# Substitutions in a minibinder against an archaeal HTH domain-containing protein

The target was an HTH domain-containing protein from Archaea.

Target sequence: MKVKKIVKIRIVEDVREDMRKTDKYVEDVLAGRVPIDKERAKYTIVLTPEGFARLFSPEKVRLMIRIKKNKVLNIYQLAKQLGRKYEAVHRDIKCLESYKLIKIKTKDNKKIPYIDEKITLEAFA

Starting binder sequence: QARKLIARLKAELAIIGKGPTKSPFRRFLVILILSLAEEIEEEVEDEEDKKEMRKELLQFYKKKRR

This is the structural model for those sequences.
């Protein structure tokens, strides 16, 4: 399955209400009541202001910058280069992976994080 | 073909796996469902087949979004 090349970020005050509206839209499309809006089919991370600050903390941003620059470092090597504890870096990597901001491949029984897509923040919609 | 469509959807969700939270999973589920709905609209000519495939997607969406 092809995933979008650009990850969009939307910041909202109420994530539950946004999800409820999204559920209604999906149901309306599948029932044939409304046509598909291609913009809504794009992958979007929806966050509160607090959630945005946590996901894009300075430590996670620096981690992603290092991963982008060096596609062969495993998690242990990344932690060493950043002067951070392995467990903290591993936790951050799993978080970033769950939002599809990074990917993980296995080489020589080591997990190597990498970024092969452009990440762009869109204006608030 | 509705069965092939659902099988593709299940395969993509298995690759995503389970993250530490459900929020990214639900957003990805929405995008997969809408992507498949767009594919149905563009590639399936028979209106009865479209309705059946969309109905299958809706049932799957309601089950998985919990």
């Amino acid at each position: 399955m092809k995933v979008k090349k650009i990850v969009k970020i939307r910041i909202v005050e109420d994530v539950r209400e946004d999800m409820r509206k999204t559920d209604k839209y999906v149901e309306d499309v599948l029932a044939g009541r409304v046509p598909i809006d291609k913009e809504r089919a794009k992958y979007t991370i929806v966050l509160t202001p607090e959630g945005f600050a946590r996901l894009f903390s300075p430590e996670k941003v620096r981690l992603m910058i290092r991963i982008k620059k060096n596609k062969v470092l495993n998690i242990y090597q990344l932690a060493k280069q950043l002067g951070r504890k392995y467990e903290a870096v591993h936790r951050d990597i799993k978080c970033l992976e769950s939002y599809k901001l990074i990917k993980i491949k296995t080489k020589d029984n080591k997990k190597i994080p990498y970024i092969d897509e452009k990440i762009t923040l869109e204006a608030f919609a | 073909q509705a069965r092939k469509l659902i099988a593709r959807l299940k395969a993509e969700l298995a690759i995503i796996g389970k993250g530490p939270t459900k929020s990214p999973f639900r957003r990805f589920l929405v995008i997969l469902i809408l992507s498949l709905a767009e594919e149905i609209e563009e590639e399936v000519e028979d209106e009865e087949d479209k309705k059946e495939m969309r109905k299958e997607l809706l049932q799957f969406y309601k089950k998985k979004r919990r």

All structures and changes in binding were computed, not measured.

## The binder's loop and second helix

In round 1, P20V and P24V together were predicted to boost binding. In the binder's loop, V20 rested against target K100, whereas proline had only grazed target K94 and S98. Early in helix 2, V24 kept target Y99 and exchanged S98 for Y43. Neither substitution was tested alone, and both entered the template, the best design so far.

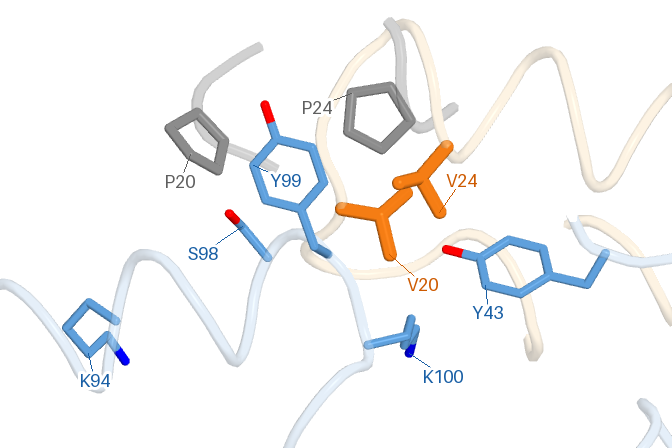
P20V and P24V near target Y43, S98, Y99 and K100, with old side chains gray, new ones orange and target residues blue. Only one of the repeated predictions is pictured each time, with dashes for its possible hydrogen bonds; the text goes by what most predictions agree on, which may be fewer bonds.

Round 2 introduced I31S, which was predicted to be beneficial and was retained. Midway along helix 2, isoleucine had lain against target K42 and Y43. Serine still touched Y43 and added hydrogen bonds to target K4 and the backbone of A41 and Y43. A small hydroxyl probably suited these polar groups better than a branched hydrocarbon.

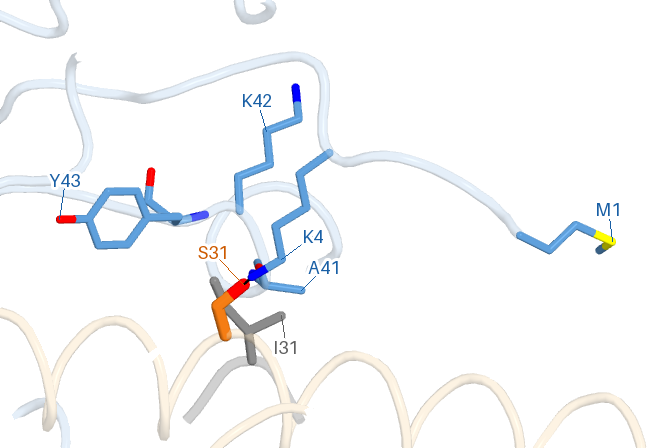
I31S beside target K4, A41, K42 and Y43.

With V24K and A37L, the round 3 design was expected to be a weaker binder and was discarded. K24 hydrogen-bonded to target S98, and L37, farther along helix 2, reached target V29 and I36. Losses elsewhere may have outweighed these gains: target K100 lost both its contact with binder V20 and its backbone hydrogen bond with binder I16.

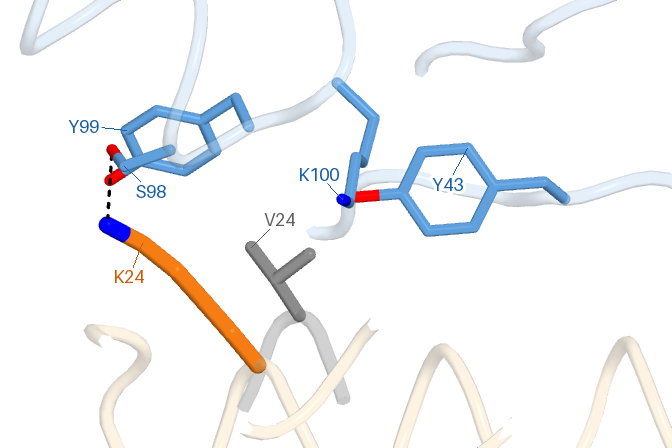
V24K near target S98, Y99 and K100.

Round 4 combined V20D and V30W and was predicted to diminish binding sharply. D20 formed a salt bridge with target K100, while W30 added target M19 and D23 to valine's partners, T22 and V26. The bulky indole may have displaced its neighbors, since binder R26 lost target D23 and binder R27 lost target M19 and T22.

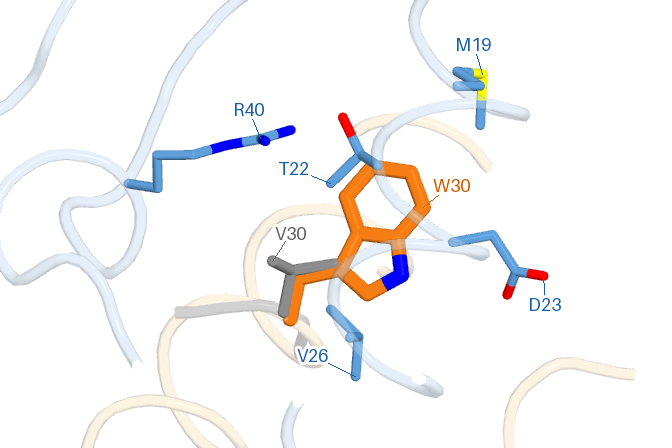
V30W against target M19, T22, D23 and V26.

## The face formed by helices 2 and 3

L34K, R54I and R65V, in round 5, were predicted to be strongly deleterious. L34 had nestled among target Y25, V26, V29, R40 and A41. In helix 3, R54 had touched target L30, and R65 had paired with target D23 and E27. The new complex could not be modelled reliably, so the cost of burying lysine's charge was only a plausible explanation.

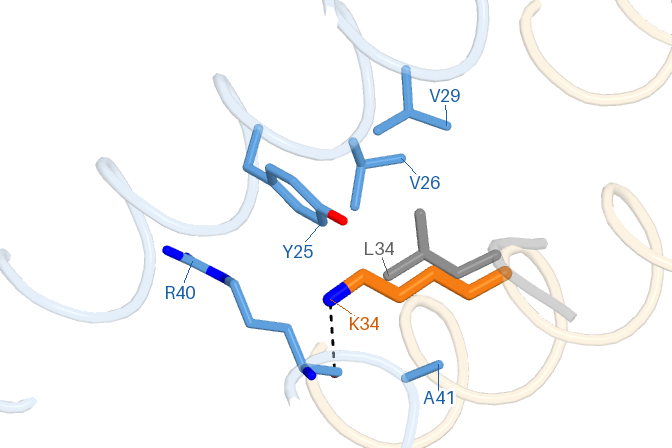
L34K with target Y25, V26, V29, R40 and A41.

In round 6, R27L, F28I and S35F were predicted to diminish binding. R27 had formed a salt bridge with target D18, a hydrogen bond to T22 and contacts with M19 and V46; leucine reached only target Y43. I28 kept target Y43 and added K100, while F35, like serine, merely brushed target A41. The loss could not be assigned to one substitution.

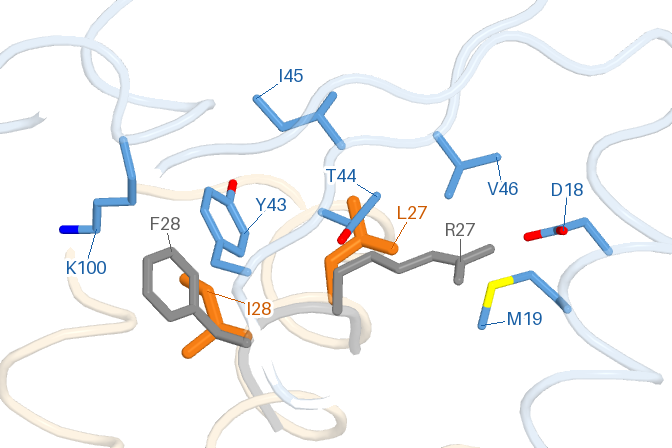
R27L and F28I near target D18, M19, Y43, V46 and K100.

Round 7 paired F28Y with R54N and was predicted to be neutral, leaving the template unchanged. Position 28 stayed against target Y43 and position 54 against target L30. Apparently the added hydroxyl offered little, and the arginine's charge was dispensable.

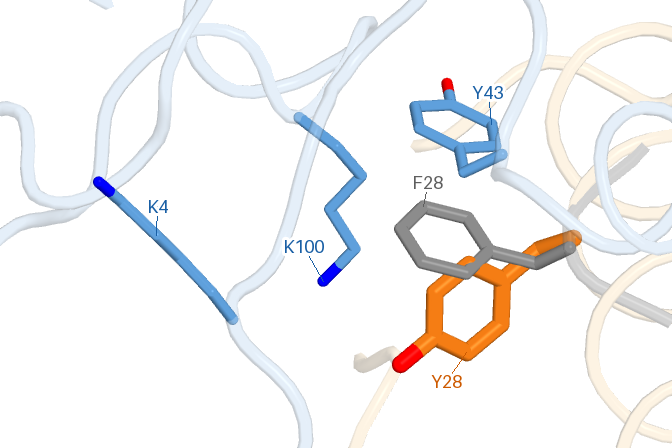
F28Y beside target K4, Y43 and K100.

R65M, alone in round 8, was predicted to leave binding about the same and was not kept. Methionine gave up the salt bridges to target D23 and E27, and binder R26 also lost target M19 and D23. These ion pairs probably contributed little, as is common where water competes for the charges.

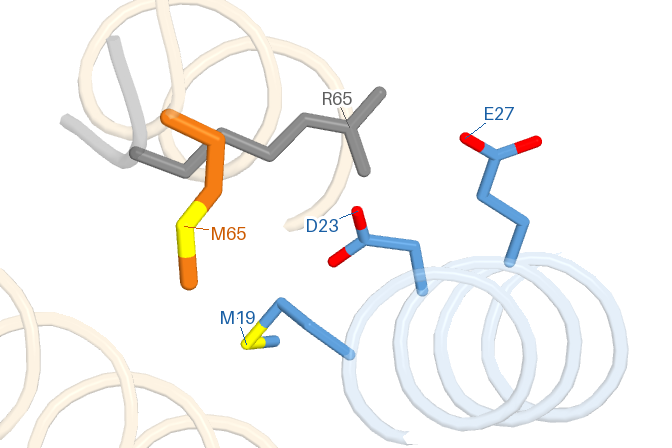
R65M near target M19, D23 and E27.

## Helix 2 near target Y43 and Y99

In round 9, V24W, R27Y and F28M gave what was expected to be a weaker binder. W24 touched only target Y99, as valine had. Y27 replaced the salt bridge to target D18 with a hydrogen bond, and M28 reached target K100 as well as Y43. Binder I16 and V20 both lost hold of target K100, suggesting a disturbance like that of round 3.

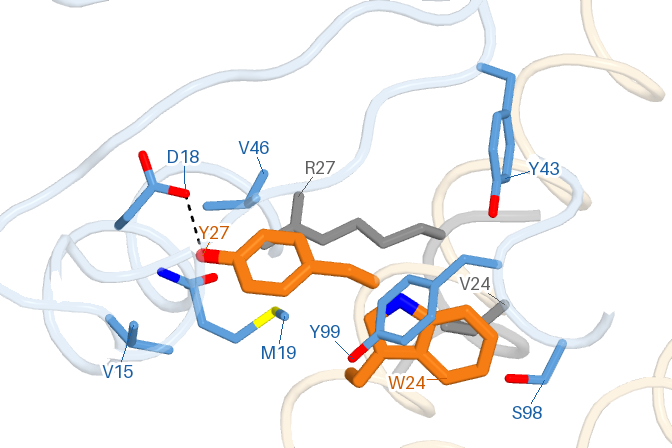
V24W and R27Y with target D18, M19, V46 and Y99.

The round 10 substitutions, V24Y, R26K and S31P, were predicted to diminish binding greatly. Y24 shifted from target Y99 to S98 and K100, K26 had no lasting partner, and P31 lost all of serine's hydrogen bonds. Binder I16 and R27 also lost their bonds to target K100 and D18, respectively. Proline lacks an amide hydrogen and may have distorted the helix.

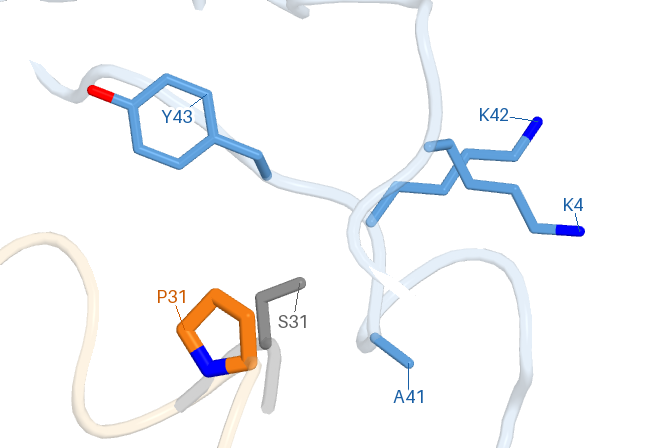
S31P beside target K4, A41, K42 and Y43.

R27L with F28L was predicted to be neutral in round 11 and was not adopted. As in round 6, L27 traded arginine's network for target Y43, while position 28 touched target Y43 and K100. R27 thus appeared replaceable, at least beside L28. The contacts did not explain why the two rounds differed.

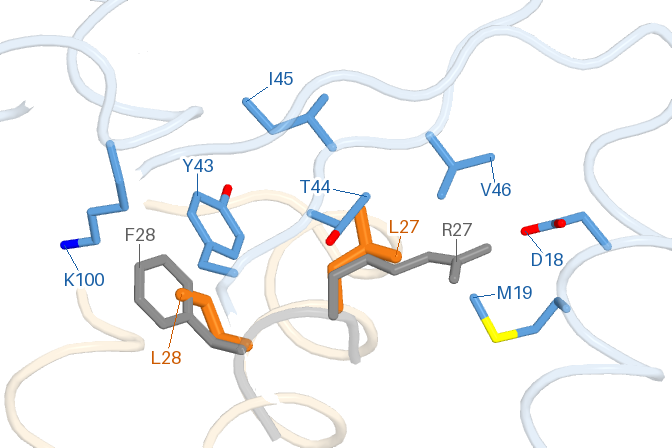
R27L and F28L near target D18, M19, Y43, V46 and K100.

## The target's V26 patch and its surroundings

Round 12 brought V20T, L34P and Y61W, which were predicted to be highly deleterious. V20 had touched target S98 and K100, and Y61, in helix 3, had hydrogen-bonded to target D23 and leaned on V26. No dependable binding arrangement emerged. Proline may have disrupted helix 2 where leucine had met the target's nonpolar patch.

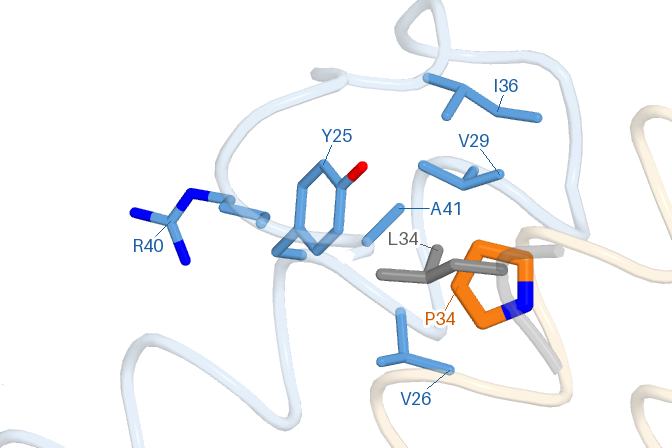
L34P with target Y25, V26, V29, R40 and A41.

The round 13 design, carrying L34Y and Y61I, was expected to be a much weaker binder. Its placement on the target was also uncertain. Tyrosine may have been too large for leucine's site, and isoleucine's side chain could not hydrogen-bond to target D23, but these effects were not separated.

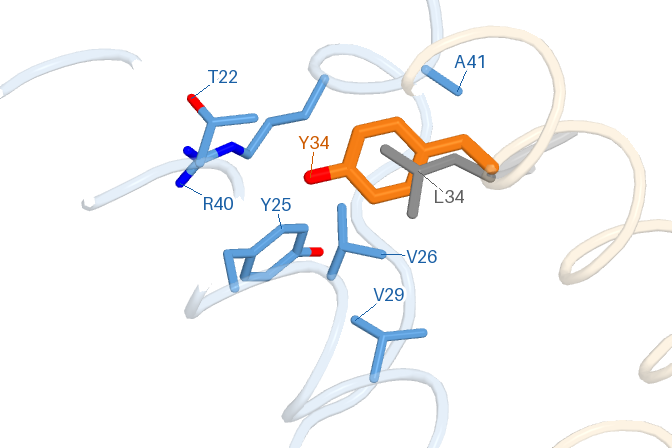
L34Y with target T22, Y25, V26, V29 and A41.

In round 14, V24I and I33V were predicted to have little effect, and the template stood. Position 24 remained against target Y99 and position 33, in helix 2, against target L30. Both contacts seemed to tolerate small changes in aliphatic size.

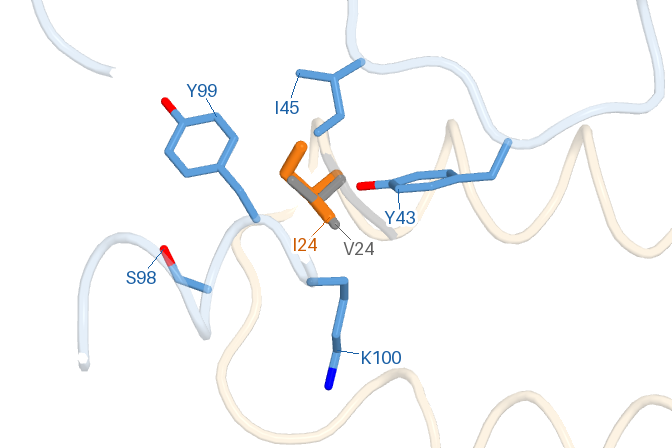
V24I near target Y43, S98, Y99 and K100.

F28Q, L34A and E38L were predicted to be deleterious in round 15. Q28 still touched target Y43, but A34 retained only target A41 among leucine's partners. L38, late in helix 2, lay against target I36 and K38 without glutamate's salt bridge to K38. Reduced coverage of the nonpolar patch was one likely cost.

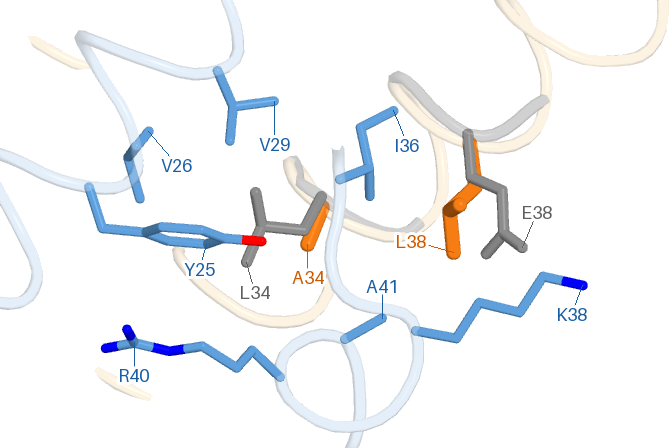
L34A and E38L with target Y25, V26, V29, I36, K38 and A41.

Round 16 tested E38D alone, which was predicted to be neutral and was not retained. The shorter acid touched target I36 and K38 but lost the salt bridge, suggesting that this ion pair was not essential.

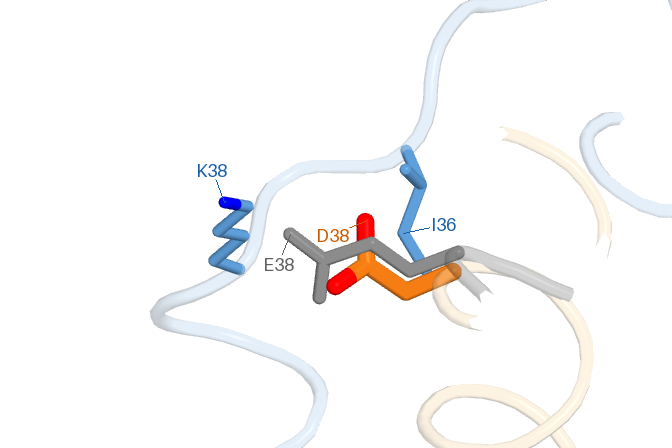
E38D beside target I36 and K38.

## Helix 2 along target I36 to V46

In round 17, R27L and F28Q were predicted to diminish binding. L27 met target M19, Y43, I45 and V46 without arginine's polar bonds, and Q28 stayed on target Y43. Binder I16 and S31 lost backbone hydrogen bonds with target K100 and Y43, respectively. This design differed from that of round 11 only at position 28, where leucine's nonpolar surface apparently served better than glutamine's amide.

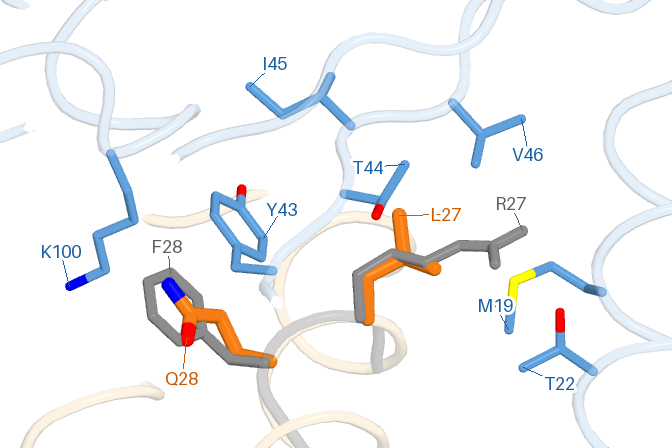
R27L and F28Q near target M19, Y43, I45, V46 and K100.

L34V, in round 18, was expected to give a comparable binder and was not carried forward. Valine kept target R40 and A41 but lost Y25, V26 and V29, and binder S31 lost its hydrogen bonds to the target backbone. The contacts did not explain why these losses cost so little.

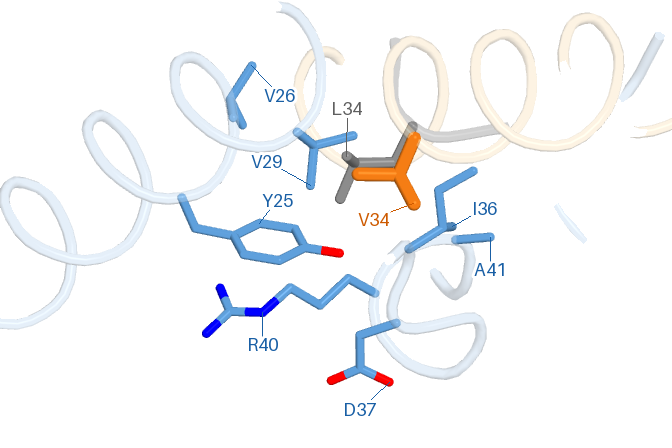
L34V with target Y25, V26, V29, R40 and A41.

Round 19 combined F28I, L36G and A37V, which were predicted to boost binding and entered the template. I28 touched target K100 as well as Y43, and V37 settled against target V29 and I36, which alanine had only skimmed. Position 36 of the binder had no persistent target contact before or after. Binder E38 gained target I36 and lost its salt bridge. Closer nonpolar packing may have helped, although similar contacts appeared without net benefit in rounds 3 and 6, and no substitution was isolated.

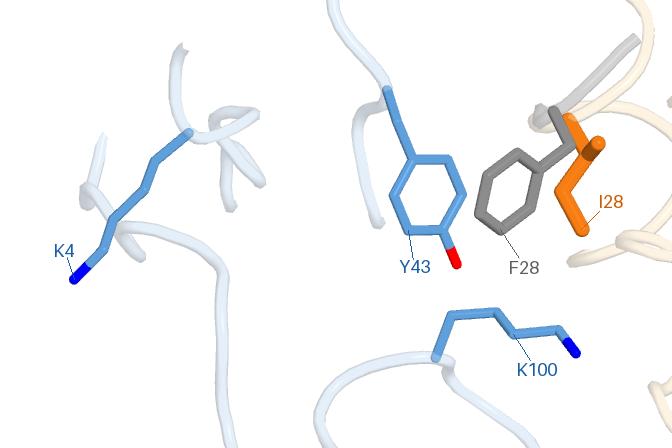
F28I beside target K4, Y43 and K100.

## The interface as a whole

The best design came from round 19 and carried P20V, P24V, F28I, I31S, L36G and A37V. It was expected to be a much stronger binder than the starting design, and its interface was modelled with confidence.

Final binder sequence: QARKLIARLKAELAIIGKGVTKSVFRRILVSLILSGVEEIEEEVEDEEDKKEMRKELLQFYKKKRR

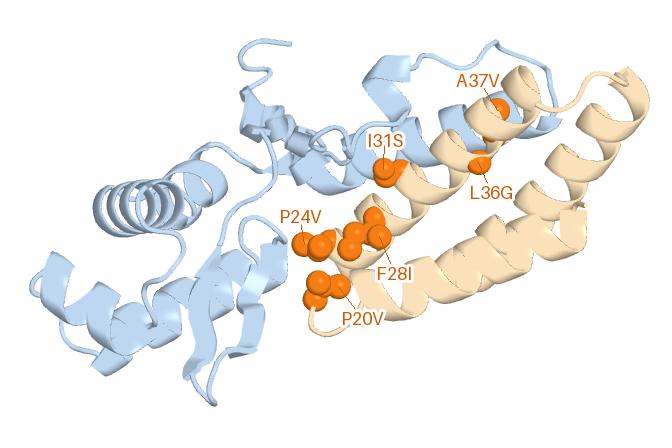
The final complex, with the target pale blue, the binder pale orange and side chains that differ from the start as orange spheres.

The predictions favored an interface carried by helix 2, with modestly sized nonpolar side chains: valine or isoleucine at 24 against target Y99, isoleucine or another hydrophobic residue at 28 against target Y43, valine at 30 against target T22 and V26, leucine or valine at 34 against target R40 and A41, and valine at 37 against target V29 and I36. The clearest single preference was for serine at 31, beside the target backbone. Binder I16 and V20 held target K100, and every design that lost the I16 hydrogen bond was predicted to bind more weakly. Binder R27 and Y61 supplied polar contacts in the best design, although the salt bridges from positions 26, 27, 38 and 65 were each dispensable in some context.

The predictions disfavored proline at 31 or 34; lysine, tyrosine or alanine at 34; tryptophan at 30; long or aromatic side chains at 24; glutamine at 28; and replacement of Y61. Each of these cautions came from designs carrying several substitutions at once.